# An antibody Fv against a BolA family transcriptional regulator from Erythrobacter

Target sequence: MPMSAREIEDAILAALPGAVVELTDLAGDDDHWAAKVTAPQFAGLSRVAQHKLVYNALGGRMGGVLHALQVTTAVPT

Starting Fv: VH: QVQLVQSGAEVKKPGSSVKVSCKASGGSFKYIVISWVRQAPGQGLEWMGGIIPRLGTANYAQKFQGRVTITADESTSTAYMELSSLRSEDTAVYYCARRPLGFHLAGKDVWGKGTTVTVSS VL: QSVLTQPPSVSAAPGQKVTISCSGSSSKMDDTAVSWYQQLPGTAPKLLIYDEDERASGIPDRFSGSKSGTSATLGITGLQTGDEADYYCGTTDLSKETVMVFGGGTKLTVL

This is the structural model for those sequences.
Amino acid sequence: MPMSAREIEDAILAALPGAVVELTDLAGDDDHWAAKVTAPQFAGLSRVAQHKLVYNALGGRMGGVLHALQVTTAVPT
Amino acid sequence: QVQLVQSGAEVKKPGSSVKVSCKASGGSFKYIVISWVRQAPGQGLEWMGGIIPRLGTANYAQKFQGRVTITADESTSTAYMELSSLRSEDTAVYYCARRPLGFHLAGKDVWGKGTTVTVSS
Amino acid sequence: QSVLTQPPSVSAAPGQKVTISCSGSSSKMDDTAVSWYQQLPGTAPKLLIYDEDERASGIPDRFSGSKSGTSATLGITGLQTGDEADYYCGTTDLSKETVMVFGGGTKLTVL
């Protein structure tokens, strides 16, 4: 079973306390997601490092029960 | 194993168009990006454009904007690149490449063997 | 125009180490992921390194990558004659994942 939007959001929030997560179902298939993640932990990190924090929060579930996740990162203003 | 099978070599006259196909053998077009990269003789790699087949989202290098069209058909697992108004400097090997959507899976990219397009009068 | 700069050629003896640099402007490097590709003569490119420092599947650990500021580096240790090839850095735009840019390429000669 693919990860639900709630499960994706919960995993990100557990790893990045204080983050704001906005999920969009890109294909309308509950299996093709875009995540906009705003988190204070991103400050001072390169864009790739910010993305790695998000993917690491999913703990290797990418490619298994989560097939596609496009990520946009931002530092809180 | 996923392989990308490209259409055969083409010889074209200036001013014509060419359409190169790229079929995934043993895989699907879900959750991927297809890129088109060309290489003129003795030259480096040049990105032309790419597409996310599931979304239909295509982007093109500015140099080719207006001359290149990239499409994909999920039902046949085939991507296409069409280049119009051909010139002799478009003579090159045209590669398609497939990588997972999202950078976490980029380590599993696959390249086609290339399609030689020769433009001569 | 030329967004990513690589040296045109490098050379070293078998068993030695070589590094290949790739540099660009901060506007071209800060929001991209850097990858490295090997192209053996007459073949399609092959991914070596992605996300700046991660080895692709099946790539031996004598290949390594790093990025500092607007410069990325491919390192190859224990050089073998089979490593003689063209090497390209490439960037993938993290906001438009279809968009890529390649460096001009570096010819490695193993003498």

The site on the target took in helical residues (R47, V48, H51, K52, Y55), strand residues (H32 and A68 through V71) and loop residues (L26, A27, D29, D31, L66). Antibody residues are marked HC for the heavy chain or LC for the light chain, and unmarked residues belong to the target. Numbering is sequential along each chain and follows no antibody scheme.

All structures and effects described here were computed rather than measured, and real binding may differ. Each variant was built on and compared with the baseline, meaning the best design up to that point.

## CDR-H3 and the light-chain loops

Substituting L to M at HC position 101, in CDR-H3, was predicted to improve recognition of the target. The leucine had packed against Q70 alone, whereas the methionine kept that contact and also reached H32 and A68. Its longer, unbranched side chain probably lay more easily across these strand residues. This variant became the baseline.

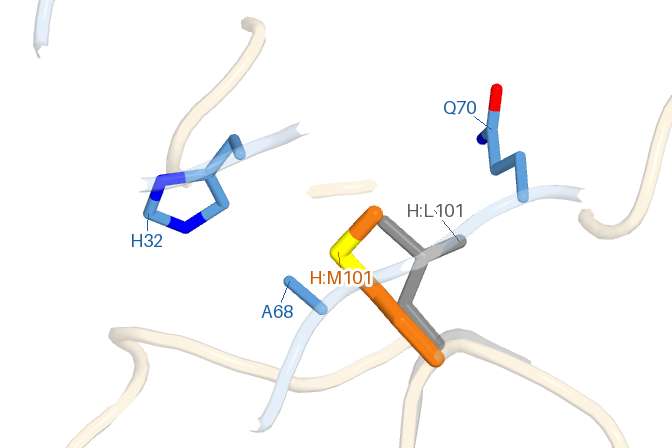
L to M at HC position 101 beside target H32, A68 and Q70, with the old side chain in gray, the new one in orange and target residues in blue. Dashes in these pictures mark polar contacts in a single prediction; the text counts only contacts that most of the models share.

Combining G to D at HC position 102, D to G at LC position 51 and E to N at LC position 54 likely made a looser binder in the model. HC G102 had only grazed L69, while the aspartate packed against L66 and hydrogen-bonded to H67. In CDR-L2, however, position 51 lost its packing against V48 and K52, and position 54 traded its salt bridge with K52 for a faint touch.

Elsewhere, HC Y31, L55 and L105 picked up contacts, and HC M101 lost H32. Removing acidic groups beside a target lysine was a plausible cost, but the three substitutions could not be judged separately. None was kept.

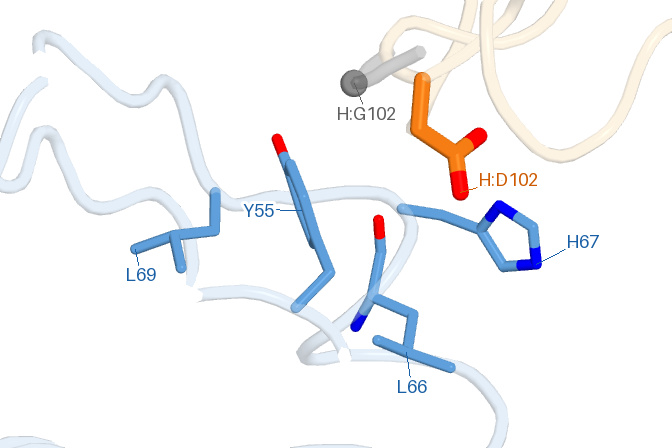
G to D at HC position 102, with target Y55, L66, H67 and L69.

With H to F at HC position 104 in place, predicted binding stayed about level. The histidine had packed against Y55, and the phenylalanine touched both Y55 and K52. HC Y31 gained a hydrogen bond to H67, while LC D51 lost its packing against K52. Either ring appeared to suit the target tyrosine, and the baseline kept the histidine.

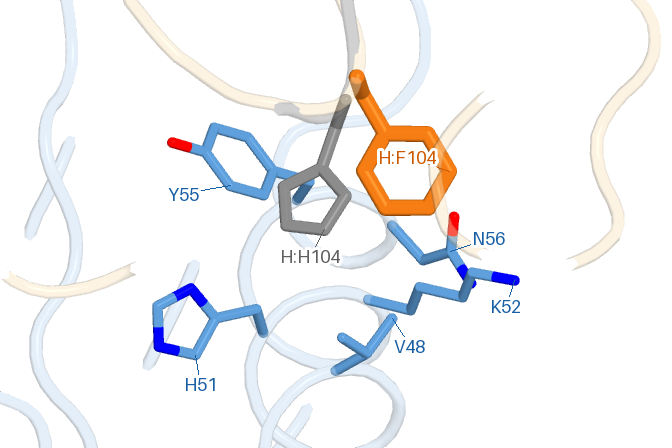
H to F at HC position 104, with target V48, H51, K52, Y55 and N56.

The variant carrying E to Y at LC position 97, in CDR-L3, came out as a probably looser binder in the prediction. Like the glutamate, the tyrosine packed against Q70, and it added a hydrogen bond to the backbone of V71. LC D51 again lost its packing against K52. These contacts did not clearly explain the decline, and the glutamate stayed.

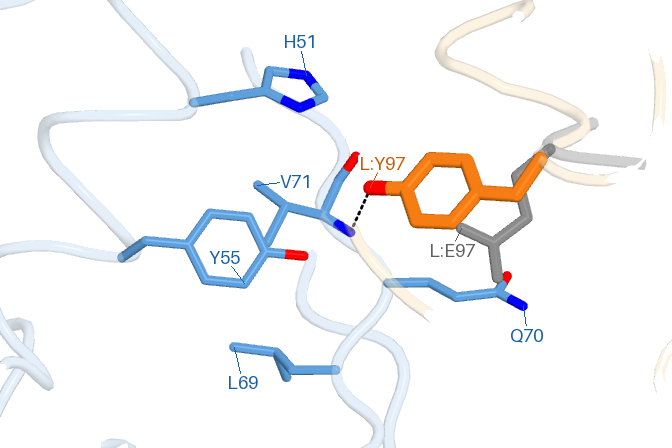
E to Y at LC position 97, with target H51, Y55, L69, Q70 and V71.

When E to S was introduced at LC position 52, recognition was expected to deteriorate. The glutamate had rested against V48 on the target helix, and the serine made no lasting contact. Serine may have been too short to reach, and it also removed a negative charge from a loop facing a basic surface. The baseline was unchanged.

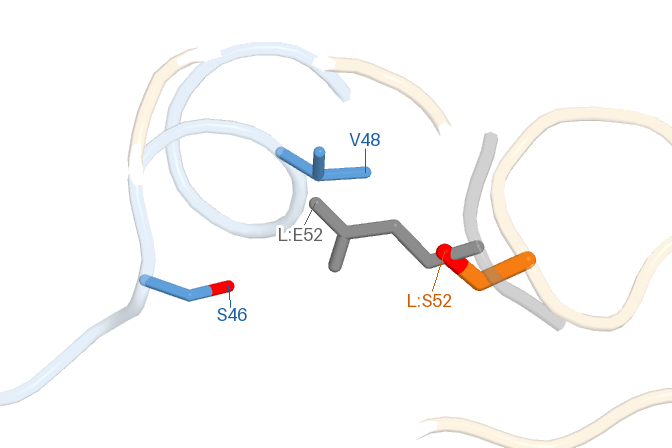
E to S at LC position 52, with target S46 and V48.

## The heavy-chain face, from target L26 to L69

Together, Y to R at HC position 31, F to W at HC position 103 and E to D at LC position 52 gave a likely tighter binder in the model. In CDR-H1, the tyrosine had hydrogen-bonded to target D31 and packed against it, H32 and H67. The arginine formed a salt bridge with target D31 and packed against it, L66, H67 and A68. It also hydrogen-bonded to the backbone of L66 and made a backbone hydrogen bond with H32.

HC F103 had no stable contact in this baseline, and the tryptophan only brushed Y55. LC D52 preserved both the charge and the V48 contact. HC G102 gained a backbone hydrogen bond to Y55, while HC K30 lost one to H32 and LC D51 lost its packing against K52. The arginine's pairing with an acidic loop was an appealing explanation, but no variant isolated its share of the gain. All three substitutions were carried forward.

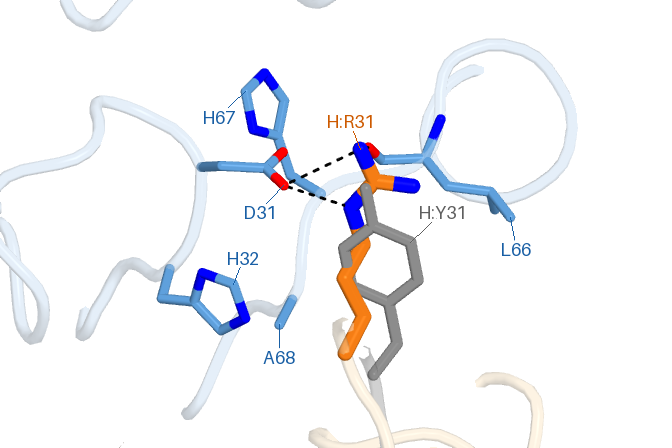
Y to R at HC position 31, with target D31, H32, L66, H67 and A68.

With L to I at HC position 55, G to Y at HC position 102 and D to W at LC position 31, predicted binding fell sharply. In CDR-H2, the isoleucine held on to L26 but lost the leucine's contact with A27. HC Y102 packed against Y55 and L69 in place of the glycine's backbone hydrogen bond to Y55. LC W31 lay against R47, which the aspartate had scarcely reached in this comparison.

HC R31 also stopped packing against target D31, and HC M101 lost H32. The added bulk may have disturbed the fit of neighboring loops, though no single substitution could be blamed. The variant was dropped.

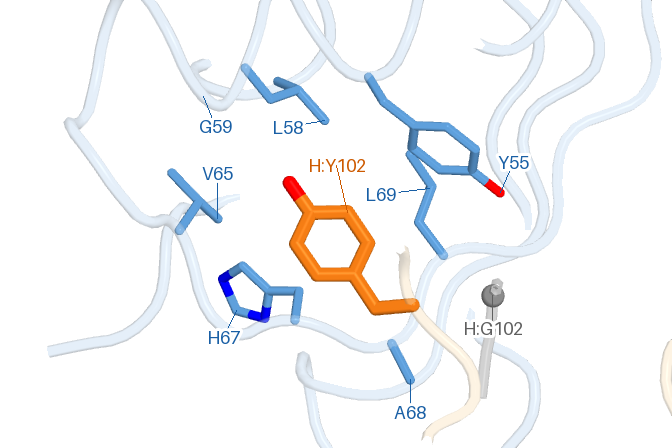
G to Y at HC position 102, with target Y55, L58, G59, V65, H67, A68 and L69.

For R to S at HC position 54, the computed outcome was a binder probably looser than the baseline. This CDR-H2 arginine had packed against A27 and H32 and formed a salt bridge with D29. The serine packed against H32 and hydrogen-bonded to it, and HC L55 also gained contact with H32. These gains apparently did not replace the charge pair and the reach to A27, so the arginine stayed.

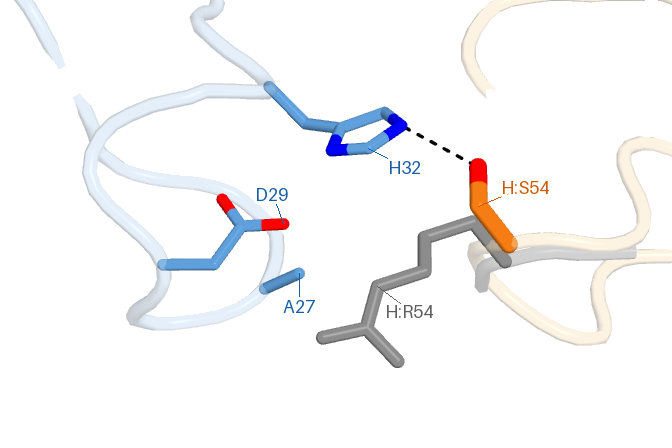
R to S at HC position 54, with target A27, D29 and H32.

Changing G to E at HC position 102 was predicted to weaken recognition. The glutamate packed against L66, but the glycine's backbone hydrogen bond to Y55 disappeared. HC R31 lost its hydrogen bond to the L66 backbone, HC M101 lost H32 and HC H104 lost Y55. Glycine was retained, and the spread of losses suggested that a side chain here unsettled the surrounding interface. The earlier aspartate and tyrosine variants fitted that reading, although both carried other substitutions.

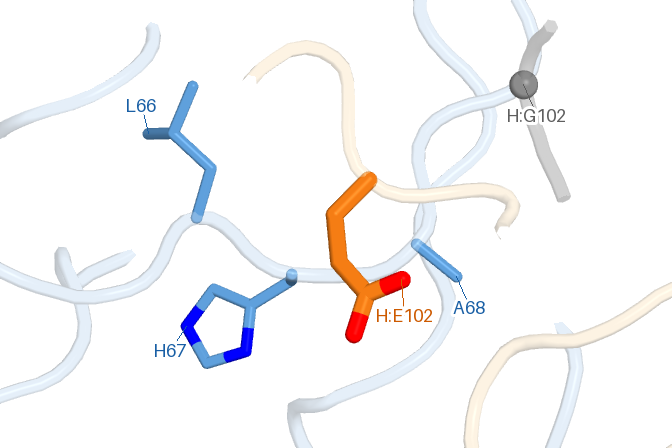
G to E at HC position 102, with the old binder laid onto the new pose and target L66, H67 and A68 drawn.

Substituting R to N at HC position 54 likely loosened binding in the model. As serine had done, the asparagine hydrogen-bonded to H32 and packed against it, but reached neither A27 nor D29. This position seemed to need length and positive charge more than a short polar group, and the baseline stood.

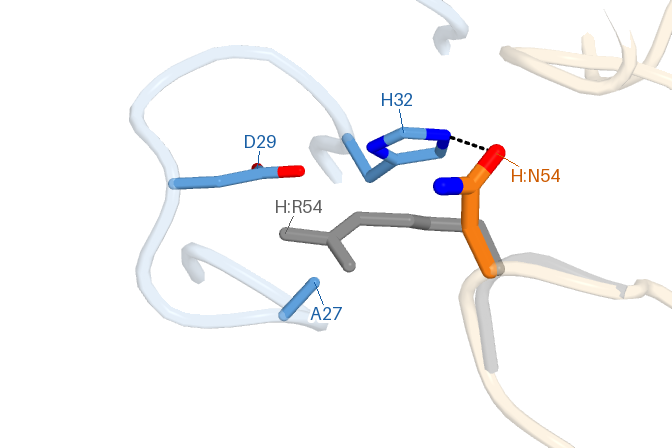
R to N at HC position 54, with target A27, D29 and H32.

## The target helix and the L26–A27 patch

With E to D at LC position 54 in place, predicted binding rose. The glutamate had both packed against K52 and formed a salt bridge with it. The aspartate kept just the salt bridge, while nearby LC D51 regained its packing against K52. The shorter acid may have let CDR-L2 settle more closely around the lysine without giving up charge. This variant became the baseline.

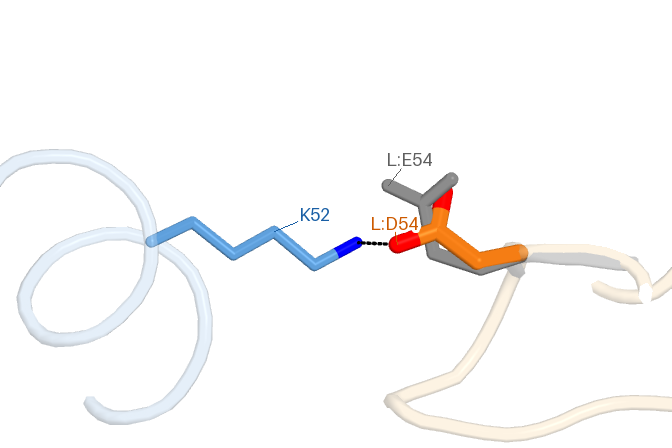
E to D at LC position 54, with target K52.

The variant with L to K at HC position 105 was computed to be roughly on par with the baseline. Both side chains packed against Y55 and L66. The hydrocarbon part of the lysine presumably stood in for leucine, with its charge bringing no evident benefit. The leucine was kept.

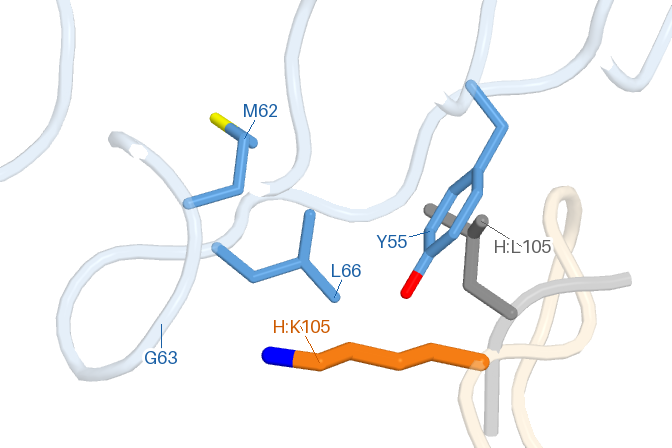
L to K at HC position 105, with target Y55, M62, G63 and L66.

When L to G was introduced at HC position 55, recognition was expected to deteriorate severely. The leucine had covered L26 and A27, whereas the glycine held no contact, and the binder shifted on the target. HC W103 gained packing against H51, but HC R31 lost both its packing and its salt bridge with target D31, and HC M101 lost H32. The leucine, which was retained, appeared to be a hydrophobic anchor that helped position the other heavy-chain loops.

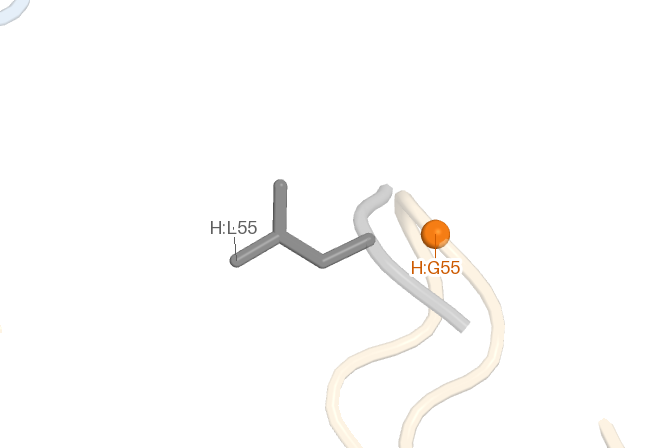
L to G at HC position 55, with the old binder laid onto the new pose and no target residue near enough to be drawn.

Substituting D to Q at LC position 31, in CDR-L1, likely left modelled binding neither tighter nor looser. The aspartate formed a salt bridge with R47 in this baseline, and the glutamine had no lasting contact. That pairing had been faint in an earlier comparison, so it may have been too intermittent to matter much. The aspartate stayed.

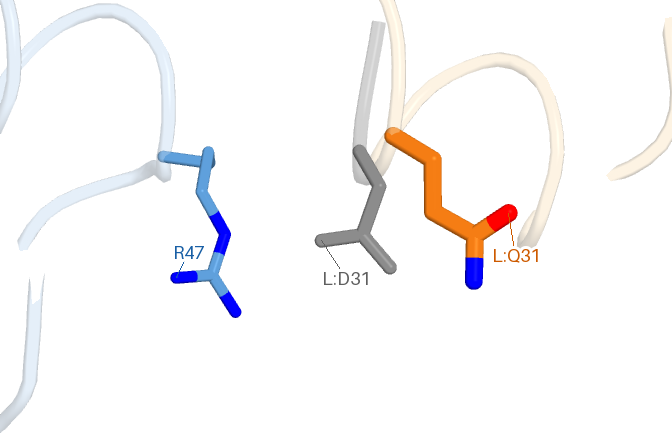
D to Q at LC position 31, with target R47.

## The acidic loop and target H32

With R to N at HC position 31, predicted binding fell. The arginine had packed against target D31 and A68, with a salt bridge to the former and a backbone hydrogen bond with H32. The asparagine packed against H32 and A68 and hydrogen-bonded to H32, but lost target D31 entirely. As at HC position 54, a neutral contact with the histidine seemed a poor exchange for a charge pair, and the arginine was kept.

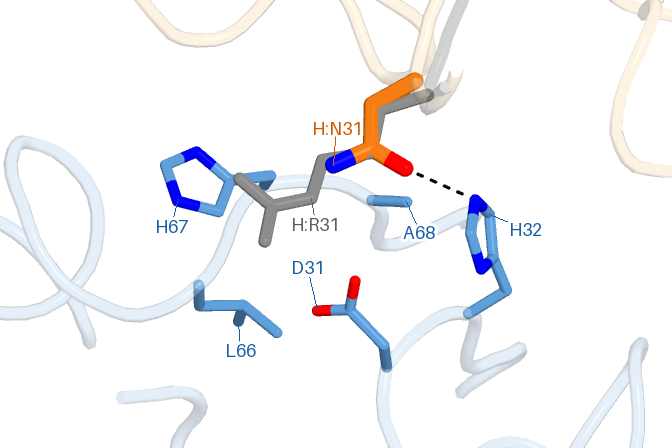
R to N at HC position 31, with target D31, H32, L66, H67 and A68.

The variant combining R to I at HC position 54, L to I at HC position 105 and E to Y at LC position 97 was predicted to be a looser binder. HC I54 touched only H32, giving up A27 and the D29 salt bridge. HC I105 lost the leucine's packing against Y55 and L66. LC Y97 replaced the glutamate's hydrogen bond to Q70 with packing there and a hydrogen bond to the V71 backbone. HC R31 also lost its packing against target D31.

The result agreed with the single substitutions at HC position 54 and LC position 97, but it could not establish the cost of HC I105. None of the three was kept.

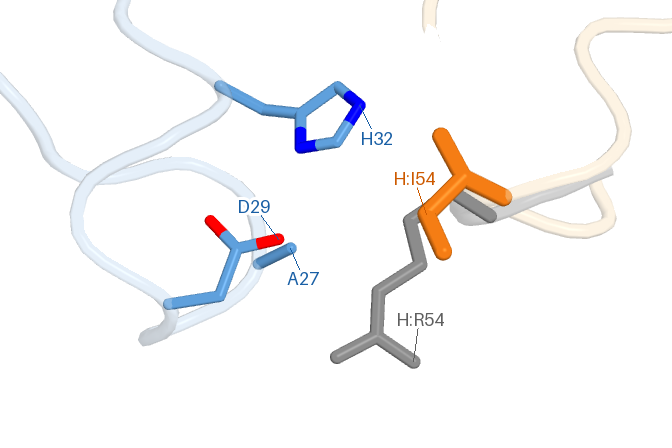
R to I at HC position 54, with target A27, D29 and H32.

## The whole interface

Best design: VH: QVQLVQSGAEVKKPGSSVKVSCKASGGSFKRIVISWVRQAPGQGLEWMGGIIPRLGTANYAQKFQGRVTITADESTSTAYMELSSLRSEDTAVYYCARRPMGWHLAGKDVWGKGTTVTVSS VL: QSVLTQPPSVSAAPGQKVTISCSGSSSKMDDTAVSWYQQLPGTAPKLLIYDDDDRASGIPDRFSGSKSGTSATLGITGLQTGDEADYYCGTTDLSKETVMVFGGGTKLTVL

This design carried Y to R at HC position 31, L to M at HC position 101, F to W at HC position 103, and E to D at LC positions 52 and 54. It was predicted to bind far better than the starting Fv, with moderate confidence in the modelled interface.

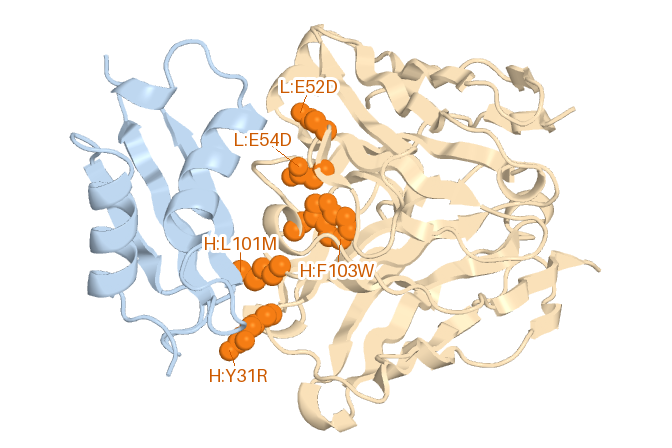
The whole final complex, with the target in pale blue, the binder in pale orange and side chains that differ from the start as orange spheres.

On the heavy chain, the predictions favored long, positive side chains facing the target's acidic loop, with HC R31 against D31 and HC R54 against D29. They favored leucine at HC position 55 to cover L26 and A27, methionine at HC position 101 across H32, A68 and Q70, and glycine at HC position 102. The Y55 region was more tolerant, accepting either histidine or phenylalanine at HC position 104 and either leucine or lysine at HC position 105.

On the light chain, the predictions favored an acidic CDR-L2 against the helix, with LC D51, D53 and D54 around K52 and LC D52 against V48. LC E97 met Q70, while LC L94 packed against R47 and H51 but was never varied. The salt bridge from LC D31 to R47 appeared dispensable.

The predictions argued against replacing either heavy-chain arginine with a short neutral residue, removing the side chain at HC position 55 or adding one at HC position 102. They also disfavored stripping acids from CDR-L2 and placing tyrosine at LC position 97.